# Tuning a minibinder against a protein disulfide-isomerase domain

The binder in this tutorial covers a patch of loops and the start of a helix on a thioredoxin domain of Aspergillus oryzae protein disulfide-isomerase. A tryptophan dominates this surface, with hydrophobic side chains and accessible backbone nearby.

Target sequence: VLDDKVEPSIKSEAIPETQEGPVTVVVAHSYKDLVLDNEKDVLLEFYAPWCGHCKALAPKYEELASLYKDIPEVTIAKIDATANDVPDSITGFPTIKLFAAGAKDSPVEYEGSRTVEDLANFVKENGK

Starting binder, 90 residues: MSLEEFLEELIEDAEEPKRFFRRQGSRESLRKARTFEEVVELLEEAYRLVVEEGDYRSAYRVAERIYRLLEENGAHEFIKNIEELMERLR

The two are predicted to dock like this:
């Protein structure tokens, strides 16, 4: 018996078997667990592979994530929003949002300079 | 990577945001999609100028036009891509 109910399929990359770098890789299938259903502050970059500003940000974002590697209350994460359906409305790239512990329904979008220092200050000032 | 190969990849790269923003459907996204449609056309023109005519100065002016088009329409995602093209054409 085929299910005739029409529900949109979720576009997602495969969930990585391992997290190879300091930046946590999020895909649509892991979004709920890694971003929403936890008690961590999650800084999430929505990126596109073709975006020049995203490419320029990547090494800085890796450096930022390395600063937090021994701070389990904070996750520095990224998701390819062209290959993964996301619940967020994304109109440009990169888009960076902080999903603070206890405030996941009200993420705060980062609008500042894309430097390691300014991003780290943003996480400190807006997380729990 | 040669300039010809760089331009070929850049045209391919510009097709992706055109498709992405068209799928989003909001007024802002559709403006960006139209912007990237024009960017692809201009990149193809720059490609012909470089490959068929060897006219790097005209290709540079086309790249400057792309840069302005991206800025005017808020399509900042591709600005660095075009800055690199302009550097290669200098």
């Amino acid at each position: 018996v085929l299910d005739d109910k029409v529900e949109p399929s979720i576009k997602s990359e495969a969930i990585p078997e391992t997290q190879e770098g300091p930046v946590t890789v999020v895909v649509a299938h892991s979004y709920k667990d890694l971003v929403l259903d936890n008690e961590k502050d999650v800084l999430l970059e929505f990126y596109a592979p073709w975006c020049g500003h995203c490419k320029a940000l990547a090494p800085k974002y890796e450096e930022l994530a390395s600063l937090y590697k021994d701070i389990p209350e904070v996750t520095i994460a990224k998701i390819d929003a062209t290959a993964n359906d996301v619940p967020d409305s994304i109109t440009g790239f990169p888009t960076i949002k902080l999903f603070a512990a206890g405030a996941k329904d009200s993420p705060v979008e980062y609008e500042g300079s894309r430097t390691v220092e300014d991003l780290a200050n943003f996480v400190k000032e807006n997380g729990k | 990577m040669s300039l010809e190969e760089f331009l070929e990849e850049l045209i391919e790269d510009a097709e992706e945001p055109k498709r992405f923003f068209r799928r989003q459907g909001s007024r802002e996204s559709l403006r960006k999609a139209r912007t990237f449609e024009e960017v692809v056309e201009l990149l193809e023109e720059a490609y012909r100028l470089v490959v068929e005519e060897g006219d790097y100065r005209s290709a540079y002016r086309v790249a400057e036009r792309i840069y302005r088009l991206l800025e005017e329409n808020g399509a900042h995602e591709f600005i660095k891509n075009i800055e690199e093209l302009m550097e290669r054409l200098r």

Nothing here comes from experiment: structures and binding effects alike are computed predictions.

The binder's first helix lies against target Trp50, its second reaches Thr91, and its fourth covers Trp50 through His53 and meets Phe93. Each design is compared with its parent, the best design so far.

## Gly74 to Asp

Binder Gly74 sits in a loop, without lasting contact with the target. Does Asp here give better affinity than the parent has? No, predicted affinity is about equal. Asp also stays clear of the target, and the mutation is dropped.

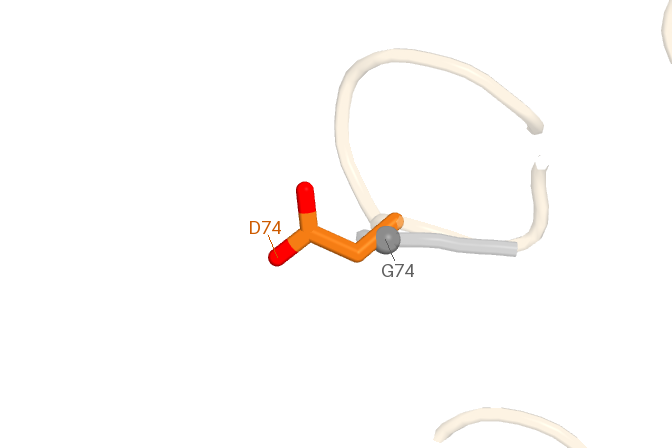
Gly74 to Asp, with old in gray and new in orange; target residues, blue in close-ups, are too distant to appear. Here and below, any dashes link polar atoms that lie close in one sampled model; a bond that most other predictions lack is treated as absent in the text.

## Asp13 to Phe, Phe20 to Thr and Phe78 to Trp

Binder Asp13 rests against target Trp50 and forms a salt bridge with Lys55. Phe20 touches target Trp50, Thr82 and Phe93, while binder Phe78 grazes Trp50. Do these mutations disrupt association? Yes, predicted association suffers severely, with no reliable binding arrangement. Losing the salt bridge or aromatic packing could matter, but their effects cannot be separated.

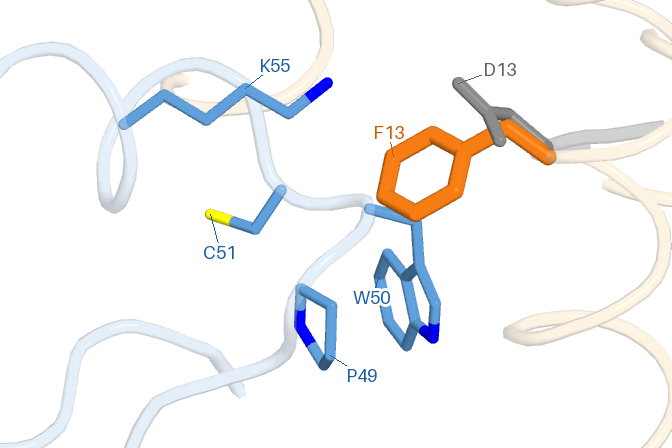
Asp13 to Phe, overlaid on the parent's pose beside target Pro49, Trp50, Cys51 and Lys55.

## Glu16 to Lys, Arg23 to Met and Lys80 to Arg

Binder Glu16 touches target Trp50, Arg23 lies near the target's similarly charged Lys11, and Lys80 meets target Gly52, His53 and Ala56. Would these mutations make binding worse or better? Neither, by prediction, so the parent stays. Lys16 and Arg80 preserve the packing, and Met23 makes no lasting contact. Relief of charge repulsion may be offset by loss of binder Asp13's salt bridge.

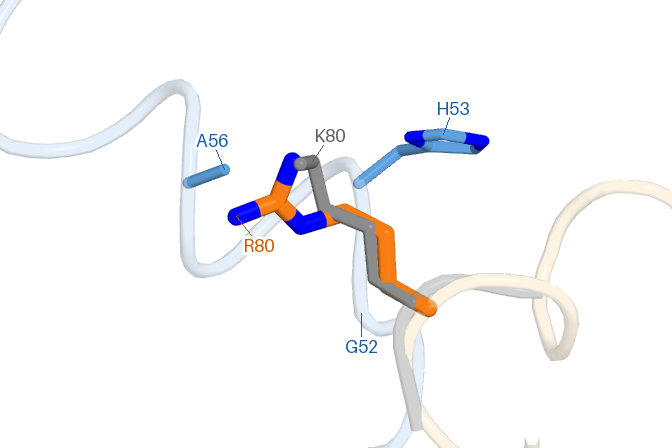
Lys80 to Arg beside target Gly52, His53 and Ala56.

## Lys32 to Thr

Lys32, on the binder's second helix, hydrogen-bonds to the backbone of target Thr91. Which way does binding move with Thr? Predicted binding falls sharply, and the binder's placement becomes uncertain. Threonine is probably too short to reach that backbone.

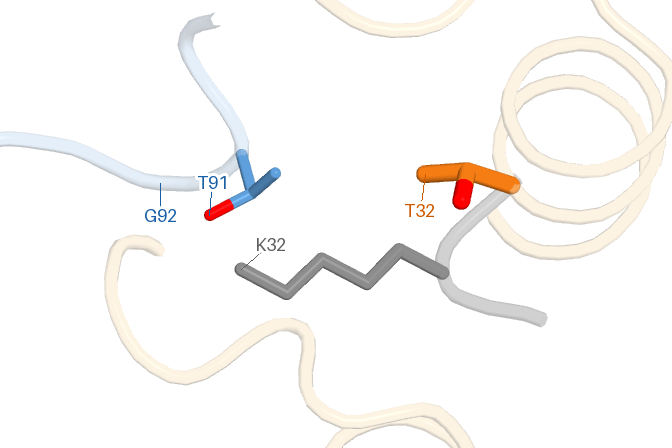
Lys32 to Thr beside target Thr91 and Gly92.

## Phe20 to Glu

Phe20 extends from the binder's first helix toward target Trp50, Thr82 and Phe93. Is Glu enhancing, neutral or detrimental? It is strongly detrimental to predicted affinity, and no dependable complex emerges. Burying a charge among these largely nonpolar groups is likely costly.

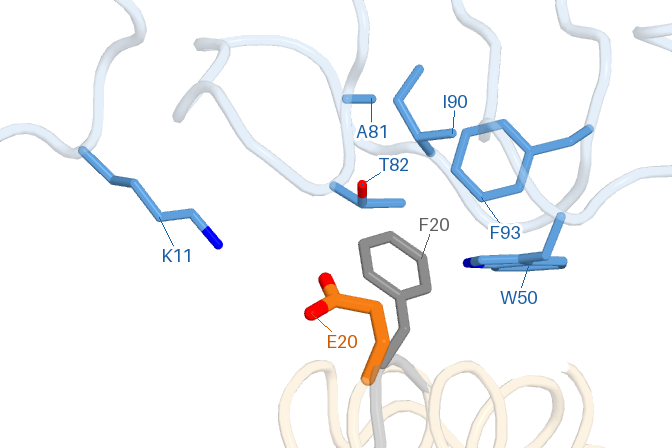
Phe20 to Glu, overlaid on the parent's pose near target Trp50, Thr82, Ile90 and Phe93.

## Gln24 to Met, Glu77 to Asn and Ile79 to Pro

Binder Gln24 and Ile79 skim target Ile90 and His53, respectively. Glu77 nestles against target Trp50, Cys51, Gly92 and Phe93, hydrogen-bonding to the backbones of Gly52 and Phe93. Does this design have better affinity than the parent? No, predicted affinity is far poorer, with no trustworthy pose. Asn may be too short, or proline may distort the fourth helix; neither explanation is tested alone.

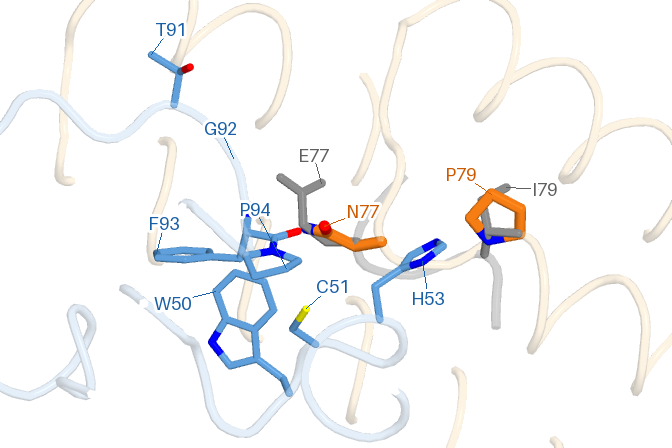
Glu77 to Asn and Ile79 to Pro near target Trp50, Cys51, His53 and Phe93.

## Glu77 to Tyr

Binder Glu77 bonds through its backbone to target Gly52 and through its side chain to Phe93's backbone. Does Tyr disrupt association? Yes, modelled association is badly disrupted, leaving the new contacts uncertain. The bulky ring probably cannot match glutamate's fit and hydrogen bonding.

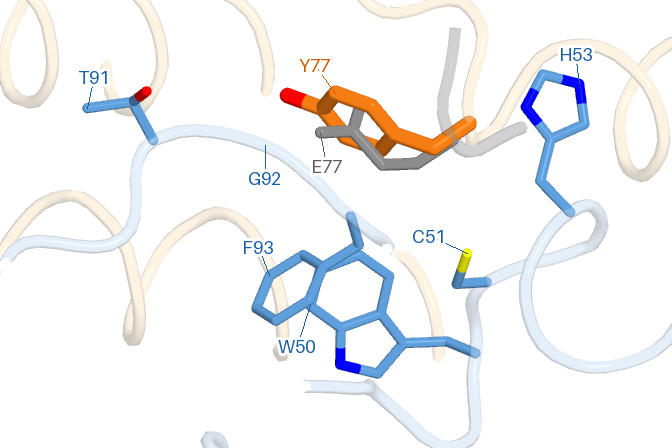
Glu77 to Tyr near target Trp50, Cys51, Gly92 and Phe93.

## Phe20 to Leu

Binder Phe20 lays its ring against target Trp50, Thr82 and Phe93. Would Leu, also hydrophobic, bind worse or better? Much worse, the prediction says, and the binder finds no convincing placement. Hydrophobicity alone seems insufficient: this site apparently needs a broad, flat ring.

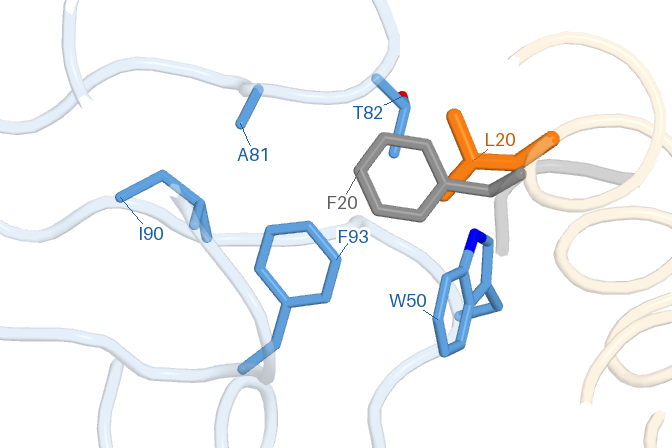
Phe20 to Leu near target Trp50, Thr82, Ile90 and Phe93.

## Ser29 to Arg

Ser29, on the binder's second helix, only brushes target Thr91. In which direction does Arg shift binding? Downward: predicted binding deteriorates, and the pose is unresolved. A long, charged side chain may crowd this edge of the interface.

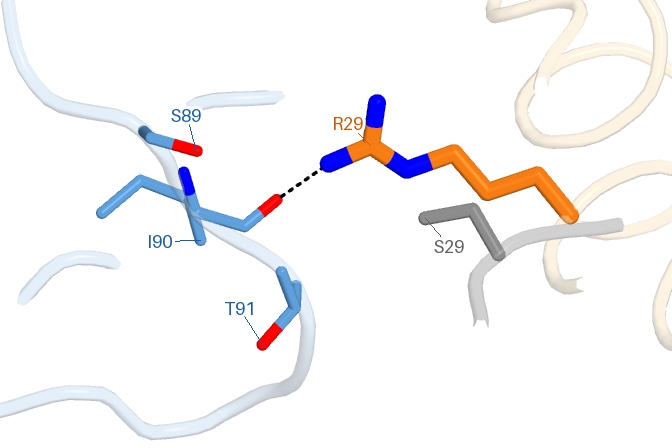
Ser29 to Arg beside target Ser89, Ile90 and Thr91.

## Ser29 to Ala

Ala removes the hydroxyl from binder Ser29, which lies just within reach of target Thr91. Is that enhancing, neutral or detrimental? It is neutral for predicted affinity, and the parent stays. Ala makes no persistent contact, and binder His76 loses its hydrogen bond to target His53. Small size may matter more here than the hydroxyl.

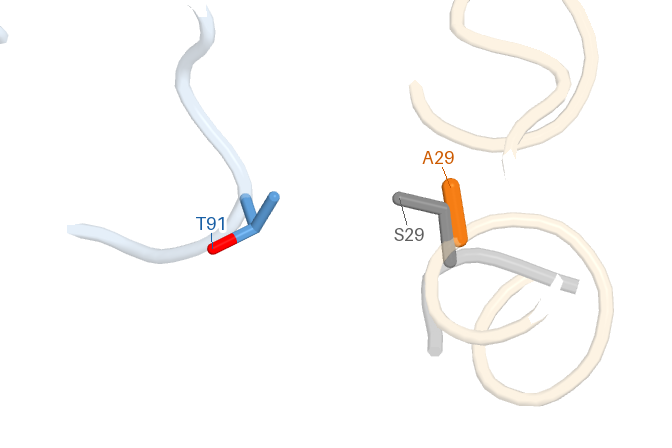
Ser29 to Ala beside target Thr91.

## His76 to Asn

His76, on the binder's fourth helix, uses its backbone to hydrogen-bond with target His53. Does Asn improve affinity? No, computed affinity is about equal, and His is retained. The bond survives, presumably because it needs no particular side chain.

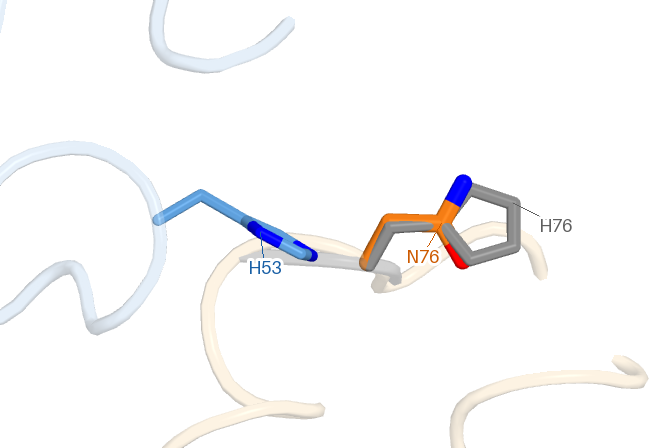
His76 to Asn beside target His53.

## Tyr47 to Arg, Asn81 to Gln and Glu84 to Asp

Binder Asn81 hydrogen-bonds to the backbones of target Trp50 and Gly52; binder Tyr47 and Glu84 have no regular target partners. Do these mutations disrupt association? No, predicted association is essentially unaffected, and the parent stays.

Gln81 keeps only the Trp50 bond, while Arg47 and Asp84 remain unengaged. Binder Asp13 loses its salt bridge, but Phe21 gains packing against target Thr91 and Phe93, perhaps compensating.

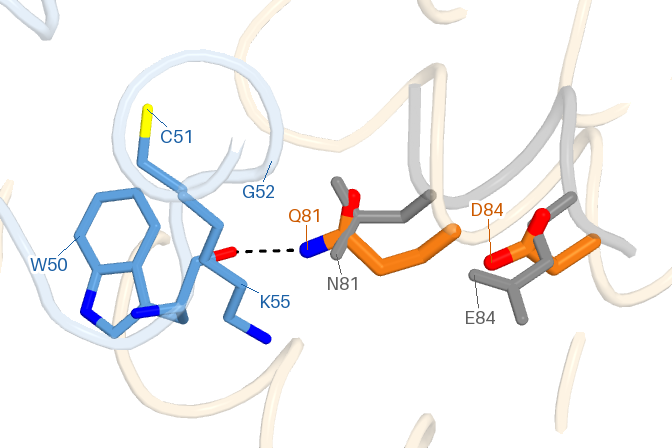
Asn81 to Gln and Glu84 to Asp near target Trp50, Cys51, Gly52 and Lys55.

## Lys80 to Leu

Lys80, on the binder's fourth helix, lies across target Gly52, His53 and Ala56. Would Leu make binding worse or better? Predicted binding is far better, and this design becomes the parent.

Leu keeps the Gly52 and His53 contacts. Binder Phe21 gains packing against target Thr91, Gly92 and Phe93, although Asp13's salt bridge disappears. Since the design containing Arg80 changes little, a compact, uncharged side chain may suit this surface better and let the binder settle more snugly.

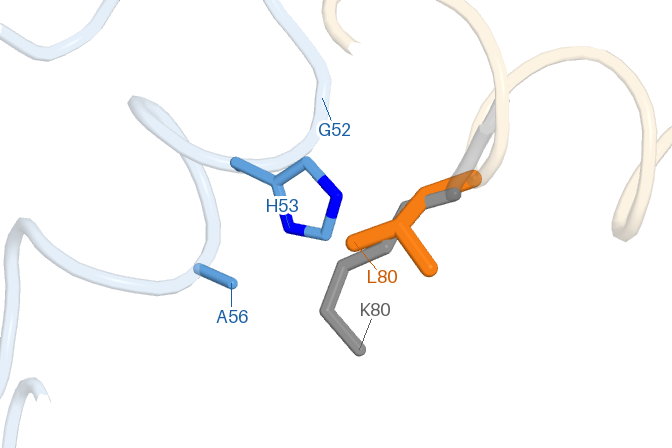
Lys80 to Leu beside target Gly52, His53 and Ala56.

## Phe20 to Trp

In this parent, binder Phe20 touches target Thr82, Ile90 and Phe93. Which way does Trp move binding? Upward: predicted binding improves, and Trp20 is carried forward with Leu80.

Trp preserves those contacts, reaches target Ala81 and hydrogen-bonds to its backbone. Elsewhere, binder Glu28 gains contact with target Thr91, while Phe21 loses target Gly92. The indole likely supplies the aromatic surface that Leu and Glu lack, plus a hydrogen-bond donor that Phe lacks.

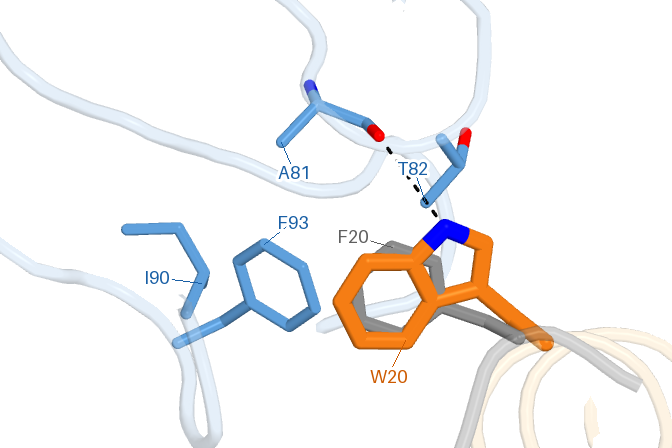
Phe20 to Trp beside target Ala81, Thr82, Ile90 and Phe93.

## Asp13 to Glu, Pro17 to Ala and Tyr56 to Lys

Binder Asp13 and Pro17 touch target Trp50, and in this parent Asp13 again pairs with target Lys55. Tyr56, on the binder's third helix, has no lasting target contact. Is the combination enhancing, neutral or detrimental? It enhances predicted affinity, and all three mutations enter the parent.

Glu13 and Ala17 keep the same partners, Lys56 stays unengaged, and binder Phe21 loses target Thr91. These contacts do not explain the gain. Replacing proline may steady the first helix, but no single mutation can be credited.

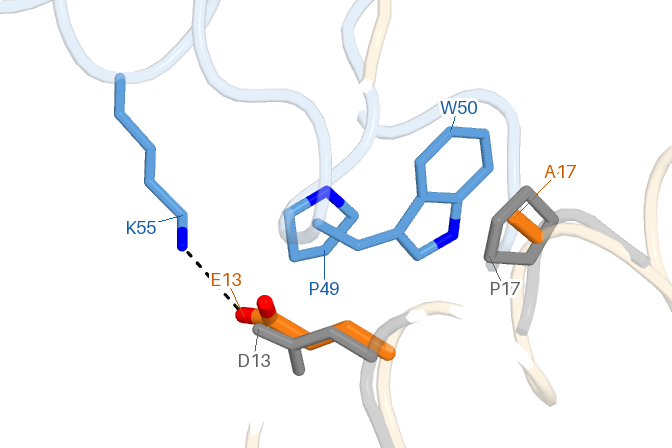
Asp13 to Glu and Pro17 to Ala beside target Pro49, Trp50 and Lys55.

## Glu28 to Asp

Glu28, on the binder's second helix, now only grazes target Thr91. Does Asp give better affinity? No, predicted affinity is about equal, and Glu stays. The shorter side chain makes no lasting contact, suggesting that this touch contributes little.

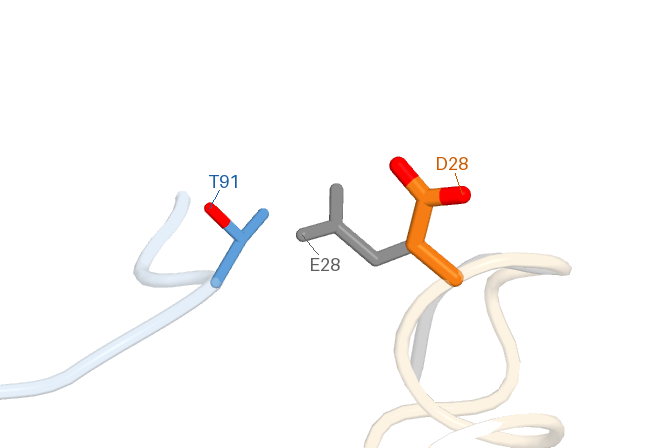
Glu28 to Asp beside target Thr91.

## What this target wants from a binder

The best design combines Lys80 to Leu, Phe20 to Trp, Asp13 to Glu, Pro17 to Ala and Tyr56 to Lys. It is predicted to bind far better than the start, with a confidently modelled interface.

Final sequence: MSLEEFLEELIEEAEEAKRWFRRQGSRESLRKARTFEEVVELLEEAYRLVVEEGDKRSAYRVAERIYRLLEENGAHEFILNIEELMERLR

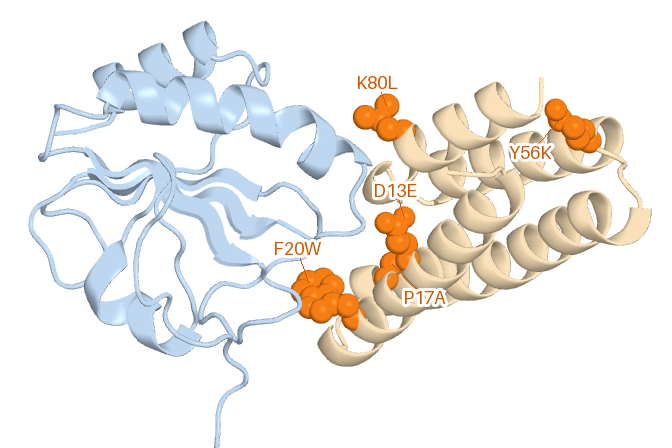
The final complex, with the target pale blue, the binder pale orange and mutated side chains as orange spheres.

The predictions favor a large aromatic at binder position 20, especially Trp, which covers target Thr82, Ile90 and Phe93 and bonds to Ala81's backbone. At position 80, they favor hydrophobic Leu against target Gly52 and His53. Binder Glu13, Glu16, Ala17 and Phe21 line target Trp50, with Glu13 also pairing with target Lys55.

They also favor polar side chains that reach the target's backbone: binder Lys32 to Thr91, Glu77 to Phe93 and, apparently less strictly, Asn81 to Trp50 and Gly52. They argue against smaller or charged residues at 20, a short side chain at 32, a bulky ring at 77 and Arg at 29. Proline within the contacting helices also looks unfavorable, though that evidence comes only from combined mutations.